Biochemist: The target is phosphoglycerate mutase from Alphaproteobacteria.

Target sequence: MIPLLLIRHGRTEWNAQKKLQGRRDIPLSSEGREILETCEIPEQFSHFHWRSSPLKRAEQTAQILGATDLVLDDRLIEMDWGKWEGYTIRELRAQYGSAMKDNEAKGLQMCPEGGESPADVQNRLLPFLQELKTPTIAVTHKGVIRAIKSLAYNWDMTDKSPVPFNWNAGHLFMIDELGRPHAEAVNIELDVA

Starting minibinder: MLSERRVADITRRYLYRHDPGLLREYIELSQQDGDGSLEDDPELFAEWRAKFPRVVEAALAAA

Predicted structure:
């Protein structure tokens, strides 16, 4: 099995506004940088190879956390939120009413107009997981981490998540020979001070 | 004066070390309406803090 440590990018101005970012290339905010500068990767992962989503917020997060020889991997890019990008979930629910709630209830098949479903994200992640050969830290996005969590816990996103994730922590999975993730340790704090 | 976000971060790190059961509830509260985090929601953190003021005091003292 190959260890994979998943880390979500740091805070952006759009996180502060609760706006869906998706493929929009919003950089880290100054506050997001400051918080990350207090974080360290636990020593047990110091030999892990670094990958990140190509979006600025993920690459900047990896750089601040001390990534060396960082590889950008397009498969780690955030879920495409399509026409929902730039809006909050509350705005979308207010605008579309029951149609929005019906779409959200589809779980893995929820799909913004012009975007991806979580199932689409899982499909593009499978080659990444199957090709993994070395212990890896991947800096990525909530949509990608949720997609891997769904695979690991057999969670179809139609009900409450089986284990609450802190989106400011690291989540360690073991990837088997078929590319299937198994949760090893979740909610790992990145502050070692 | 520490920002509410910094107080929330310090508190979460304290719970990780000292009270994993309460940490779970802390994380779950932020996700009632979605995939939020109390560190990113100062109003919701303030409501949680009002229920657990001694925990926050202990966390700040330990920092």
């Amino acid at each position: 099995m190959i260890p994979l440590l998943l880390i979500r990018h740091g805070r952006t101005e759009w996180n502060a506004q609760k706006k869906l970012q998706g493929r929009r290339d919003i950089p880290l905010s100054s506050e997001g940088r400051e918080i990350l500068e207090t974080c360290e990767i636990p020593e047990q992962f110091s030999h892990f190879h670094w990958r990140s989503s190509p979006l600025k917020r993920a690459e900047q997060t990896a750089q601040i956390l001390g990534a060396t020889d960082l590889v950008l991997d397009d498969r780690l890019i955030e879920m495409d939120w399509g026409k929902w990008e730039g809006y909050t979930i509350r705005e979308l629910r207010a605008q579309y009413g029951s149609a929005m709630k019906d779409n959200e209830a589809k779980g893995l098949q929820m799909c913004p107009e012009g975007g991806e479903s979580p199932a689409d994200v899982q499909n593009r992640l499978l080659p990444f997981l199957q090709e993994l050969k070395t212990p890896t830290i991947a800096v990525t996005h909530k949509g990608v981490i949720r997609a891997i969590k769904s695979l690991a816990y057999n969670w179809d996103m139609t009900d409450k998540s089986p284990v609450p994730f802190n989106w400011n922590a690291g989540h360690l999975f073991m990837i088997d020979e078929l590319g299937r993730p198994h949760a090893e340790a979740v909610n790992i704090e990145l502050d070692v001070a | 004066m520490l920002s509410e976000r910094r107080v929330a971060d310090i508190t979460r790190r304290y719970l990780y070390r000292h009270d994993p059961g309460l940490l779970r509830e802390y994380i779950e509260l932020s996700q009632q309406d979605g995939d939020g985090s109390l560190e990113d929601d100062p109003e919701l953190f303030a409501e949680w803090r009002a229920k657990f003021p001694r925990v926050v005091e202990a966390a700040l003292a330990a920092a």

Structural biologist: Every structure and binding effect here is computed rather than measured.

Biochemist: What does R5F do, in the binder's first helix?

Structural biologist: The starting design has no reliable placement, so Arg5 has no partners to name. The replacement is predicted to strengthen binding greatly and becomes the baseline. Phe5 rests against the target's Arg11, Glu31 and Ile35, whose nonpolar portions probably give the ring an anchorage.

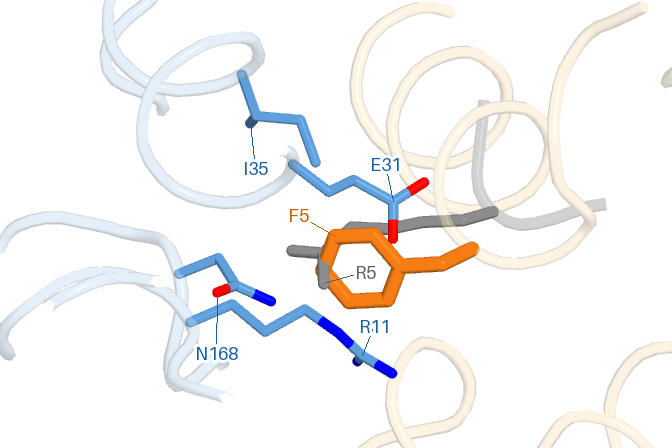
R5F beside target Arg11, Glu31 and Ile35, with the old side chain gray, the new one orange and target residues blue. Throughout, dashed lines are the polar contacts of just the one model drawn; the discussion ignores those that don't recur across predictions.

Biochemist: What about D33E, D35W, D40E and D41R in the binder's loop?

Structural biologist: These aspartates form salt bridges with target Arg90, Arg146, Arg11 and Lys18, respectively. The calculation strongly disfavors the mutant. Glu33 and Arg41 have no lasting partners, Trp35 touches target Arg146 without the charge pairing, and Glu40 switches to target Arg8. Removing acids from this basic surface probably hurts.

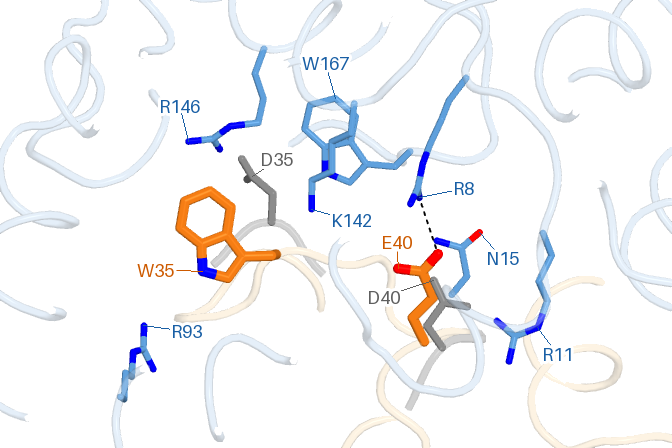
D35W and D40E near target Arg8, Arg11, Lys142 and Arg146.

Biochemist: And F5Y, R13K, Y16K and D35N?

Structural biologist: Besides the Phe5 patch, these affect Arg13's contacts with target Thr38 and Asp191, Tyr16's with target Ile188 and Glu189, and Asp35's with target Lys142, Arg146 and Trp167. The predicted effect is strongly negative. No dependable pose remains, and the four replacements cannot be judged separately.

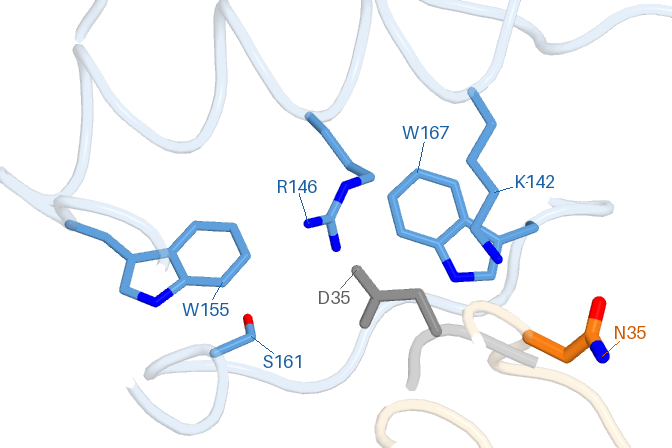
D35N near target Lys142, Arg146 and Trp167.

Biochemist: What does D40E do alone?

Structural biologist: Asp40 pairs with target Arg11. Lengthening it is predicted to be harmless but no improvement, so the baseline stays. Glu40 pairs with target Arg8 instead, perhaps an even trade of salt bridges.

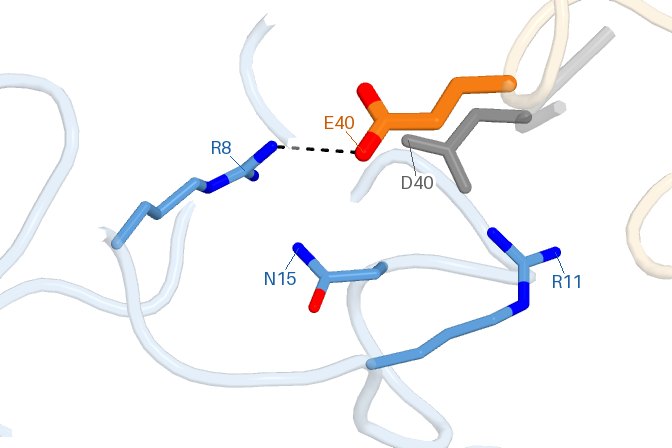
D40E with target Arg8, Arg11 and Asn15.

Biochemist: How do F5Q and I27T fare?

Structural biologist: Phe5 covers its patch, while Ile27, in the second helix, lies against target Pro164 and Asn166. The pair is predicted to weaken binding sharply. The binder's placement becomes uncertain, plausibly because two hydrophobic contacts turn polar at once.

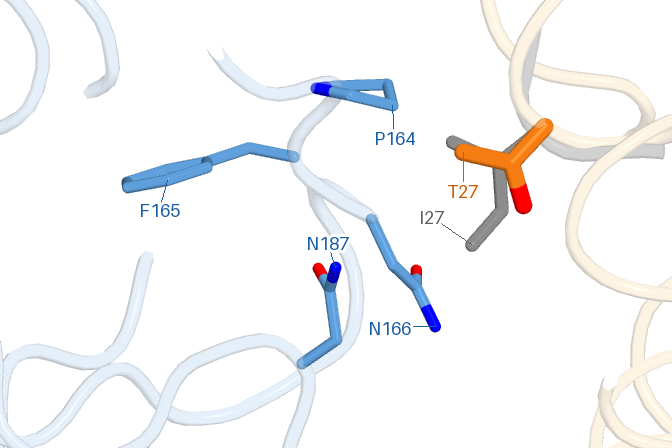
I27T, overlaid on the baseline pose, near target Pro164, Phe165 and Asn166.

Biochemist: Take R6W, V7I, R24Q and Q31N.

Structural biologist: Arg6 touches target Ile35, and Val7 has no regular partner. Gln31 rests on target Pro164, which Arg24 only grazes. This mutant is favored by the calculation, and all four replacements enter the baseline. Trp6 spreads across target Glu31, Glu34 and Ile35, while Asn31 adds hydrogen bonds to target Trp167 and the backbone of target Phe165. Either gain could contribute; positions 7 and 24 show no new contacts.

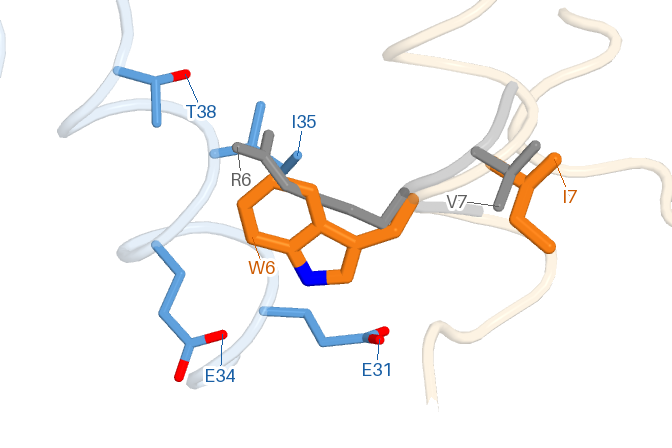
R6W and V7I near target Glu31, Glu34 and Ile35.

Biochemist: What happens with R13Y, R17I, I27L and E39H?

Structural biologist: Both arginines form salt bridges with target Asp191. Ile27 sits on target Pro164, Phe165 and Asn166, and Glu39 hydrogen-bonds to target Asn168. The set is predicted to be very harmful. It yields no trustworthy pose, possibly because the acidic target residue loses both partners.

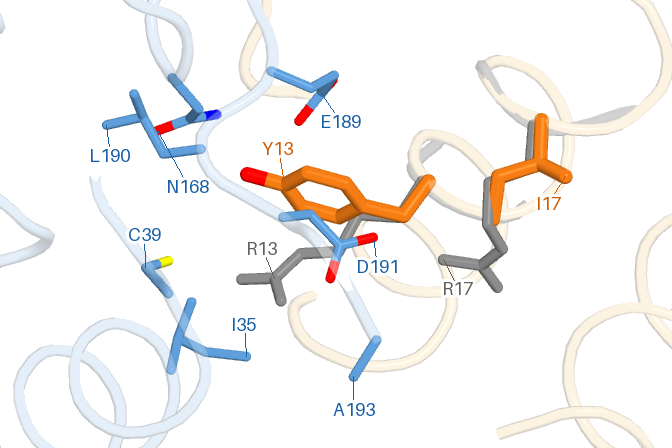
R13Y and R17I, overlaid on the baseline pose, near target Glu189 and Asp191.

Biochemist: And F5Y, Q24K, E39Q and D41L?

Structural biologist: Phe5 and Glu39 hold the contacts just described, Gln24 brushes target Pro164, and Asp41 pairs with target Lys18. Binding is predicted to weaken considerably. Tyr5 keeps target Arg11 and Glu31 but loses Ile35, and the other three make no persistent contact. Losses at both the helix and the loop probably add up.

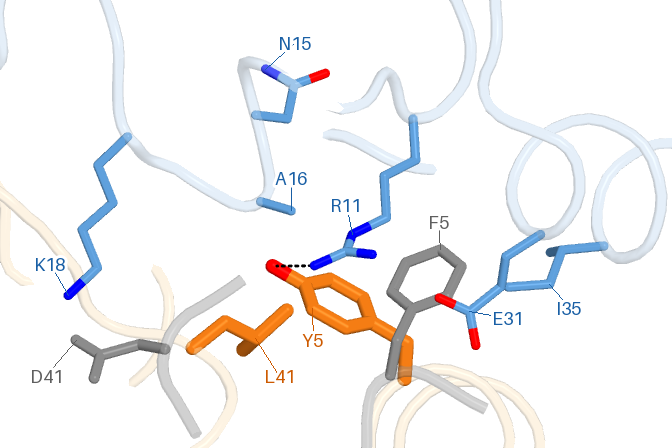
F5Y and D41L near target Arg11, Lys18, Glu31 and Ile35.

Biochemist: Suppose F5Q comes with D40E.

Structural biologist: Phe5 fills its usual site, and Asp40 now touches target Asn15 as well as Arg11. The predicted effect is large and negative. No pose is convincing, perhaps because both contacts with target Arg11 are disturbed together.

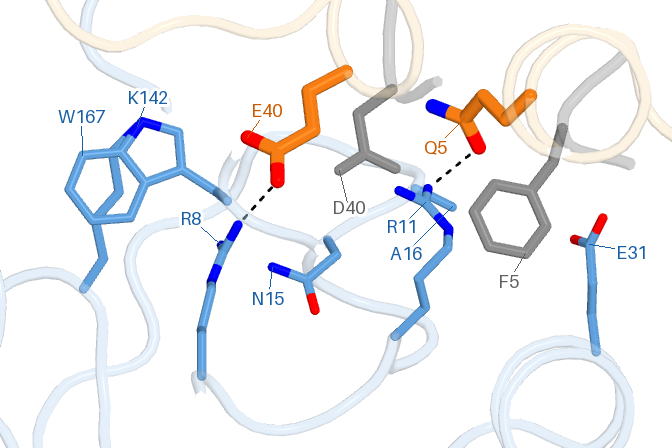
F5Q and D40E near target Arg8, Arg11, Asn15 and Glu31.

Biochemist: And D40E by itself on this baseline?

Structural biologist: Asp40 starts with those same two partners. This time the calculation disfavors the replacement. Glu40 again turns to target Arg8, giving up both, and binder Asp41 loses its packing against target Lys18. The loop may now have more to lose, which would explain why the same replacement was neutral earlier.

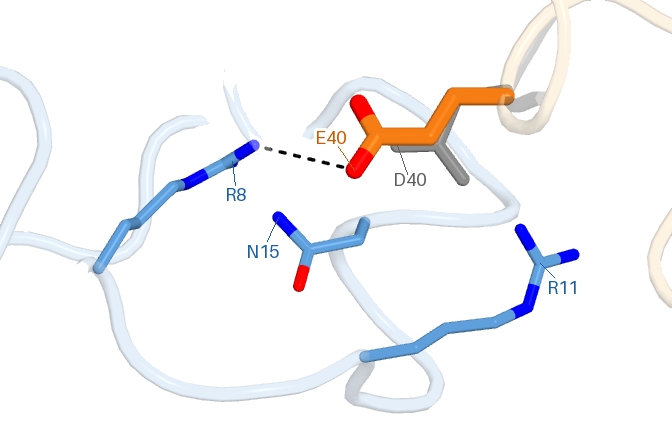
D40E with target Arg8, Arg11 and Asn15.

Biochemist: What of W6L, D9R, Y16R and D35Y?

Structural biologist: Trp6 and Asp9 share target Ile35, Tyr16 leans on target Glu189, and Asp35 pairs with target Arg146. The mutant is heavily disfavored by the calculation. Its position is unresolved; losing two rings and a salt bridge is a plausible cause.

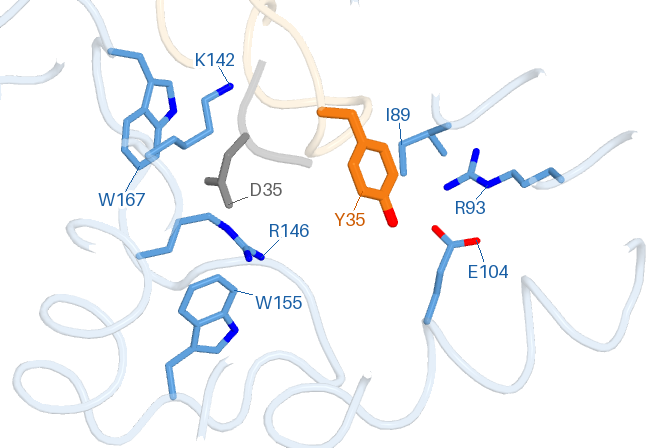
D35Y, overlaid on the baseline pose, near target Lys142, Arg146 and Trp167.

Biochemist: How about R13W, I27Y, D35E and E39L?

Structural biologist: The original residues engage target Thr38 and Asp191, the Pro164 stretch, Arg146 and Asn168, respectively. These replacements are predicted to be very harmful, and no reliable pose emerges. Position 35 stays acidic, but with three other changes we cannot tell whether glutamate would serve there.

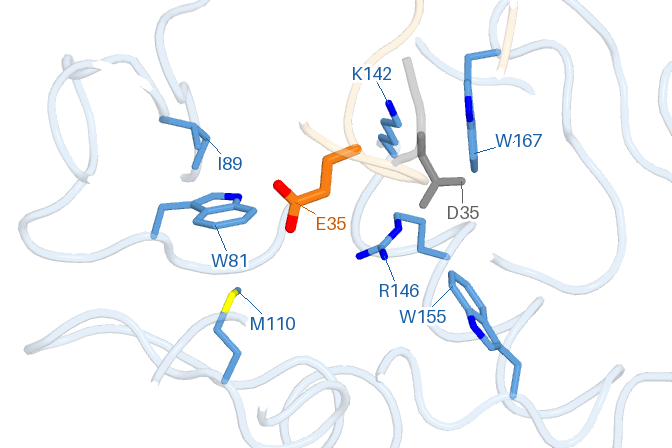
D35E near target Lys142, Arg146 and Trp167.

Biochemist: And E4P with F5Q?

Structural biologist: Glu4 has no consistent partner, while Phe5 touches target Arg11, Glu31 and Ile35. The pair is predicted to weaken binding. Pro4 adds no contact, and Gln5 loses target Ile35, as does binder Asp9. Like the tyrosine result, this suggests that phenylalanine suits that hydrophobic spot, though neither comparison isolates it.

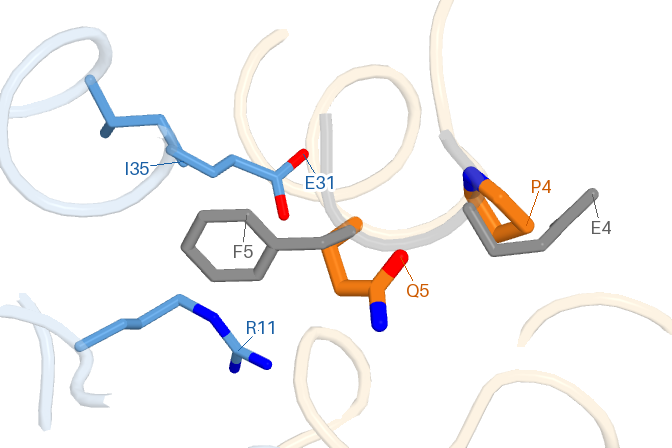
E4P and F5Q near target Arg11, Glu31 and Ile35.

Biochemist: What do Y26W and L29F do?

Structural biologist: Both sit in the second helix without steady contact with the target. The pair is predicted to be helpful and joins the baseline. Neither new ring gains a lasting target partner, but binder Tyr16, Ser37 and Asp40 pick up target Asp191, Asn168 and Arg8, respectively. Altered packing within the binder might be responsible; the contacts do not establish why.

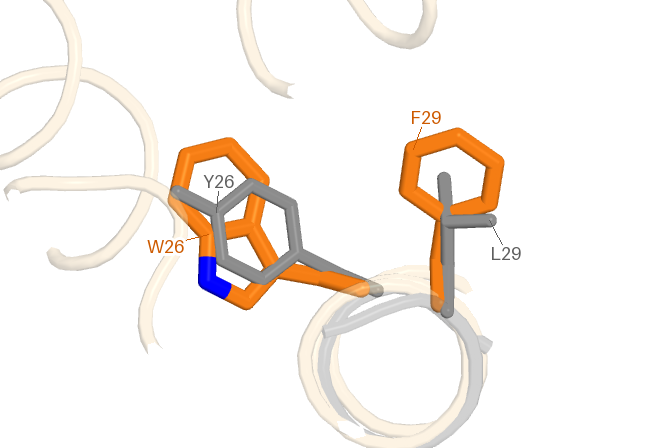
Y26W and L29F, with no target residue close enough to draw.

Biochemist: What about D9R?

Structural biologist: Asp9, in the first helix, rests against target Ile35. The predicted effect is strongly negative. Arg9 keeps that contact and adds a hydrogen bond to target Thr38 and a salt bridge to target Asp191. However, binder Arg13 loses a hydrogen bond to that threonine, and binder Tyr16 leaves that aspartate. The extra arginine may compete with its neighbors, so new contacts need not mean progress.

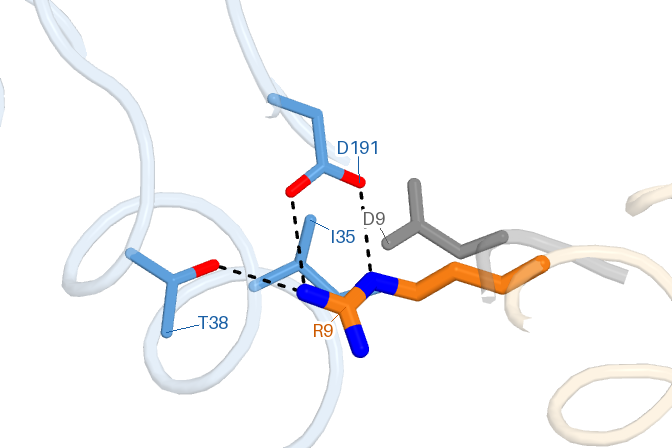
D9R with target Ile35, Thr38 and Asp191.

Biochemist: Which design comes out best overall?

Structural biologist: The one carrying R5F, R6W, V7I, R24Q, Y26W, L29F and Q31N. It has a confidently modelled interface and far better predicted binding than the start.

Its sequence: MLSEFWIADITRRYLYRHDPGLLQEWIEFSNQDGDGSLEDDPELFAEWRAKFPRVVEAALAAA

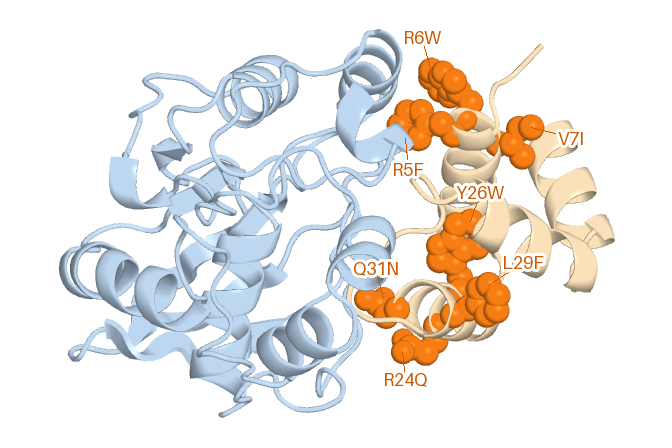
The final complex, with the target pale blue, the binder pale orange and side chains differing from the start as orange spheres.

Biochemist: So what does this target want from a binder?

Structural biologist: The predictions favor aromatic Phe5 and Trp6 over target Glu31 and Ile35, and Arg12, Arg13 and Arg17 facing acidic target Glu189 and Asp191, with Tyr16 packed alongside. The second helix offers hydrophobic Ile27 and hydrogen-bonding Asn31 to target residues 164 to 167, with aromatics at 26 and 29 favored as a pair.

In the loop, they favor acids: Asp35 for target Arg146 and Lys149, Asp40 for target Arg8 and Arg11, and Asp41 for target Lys18. Binder Ser37 and Glu39 hydrogen-bond to target Asn168.

Of the things to avoid, arginine at 9 and, in the later baseline, glutamate at 40 are disfavored on their own. The predictions also argue against making position 5 polar or stripping the loop's negative charge, though that evidence comes from combined replacements.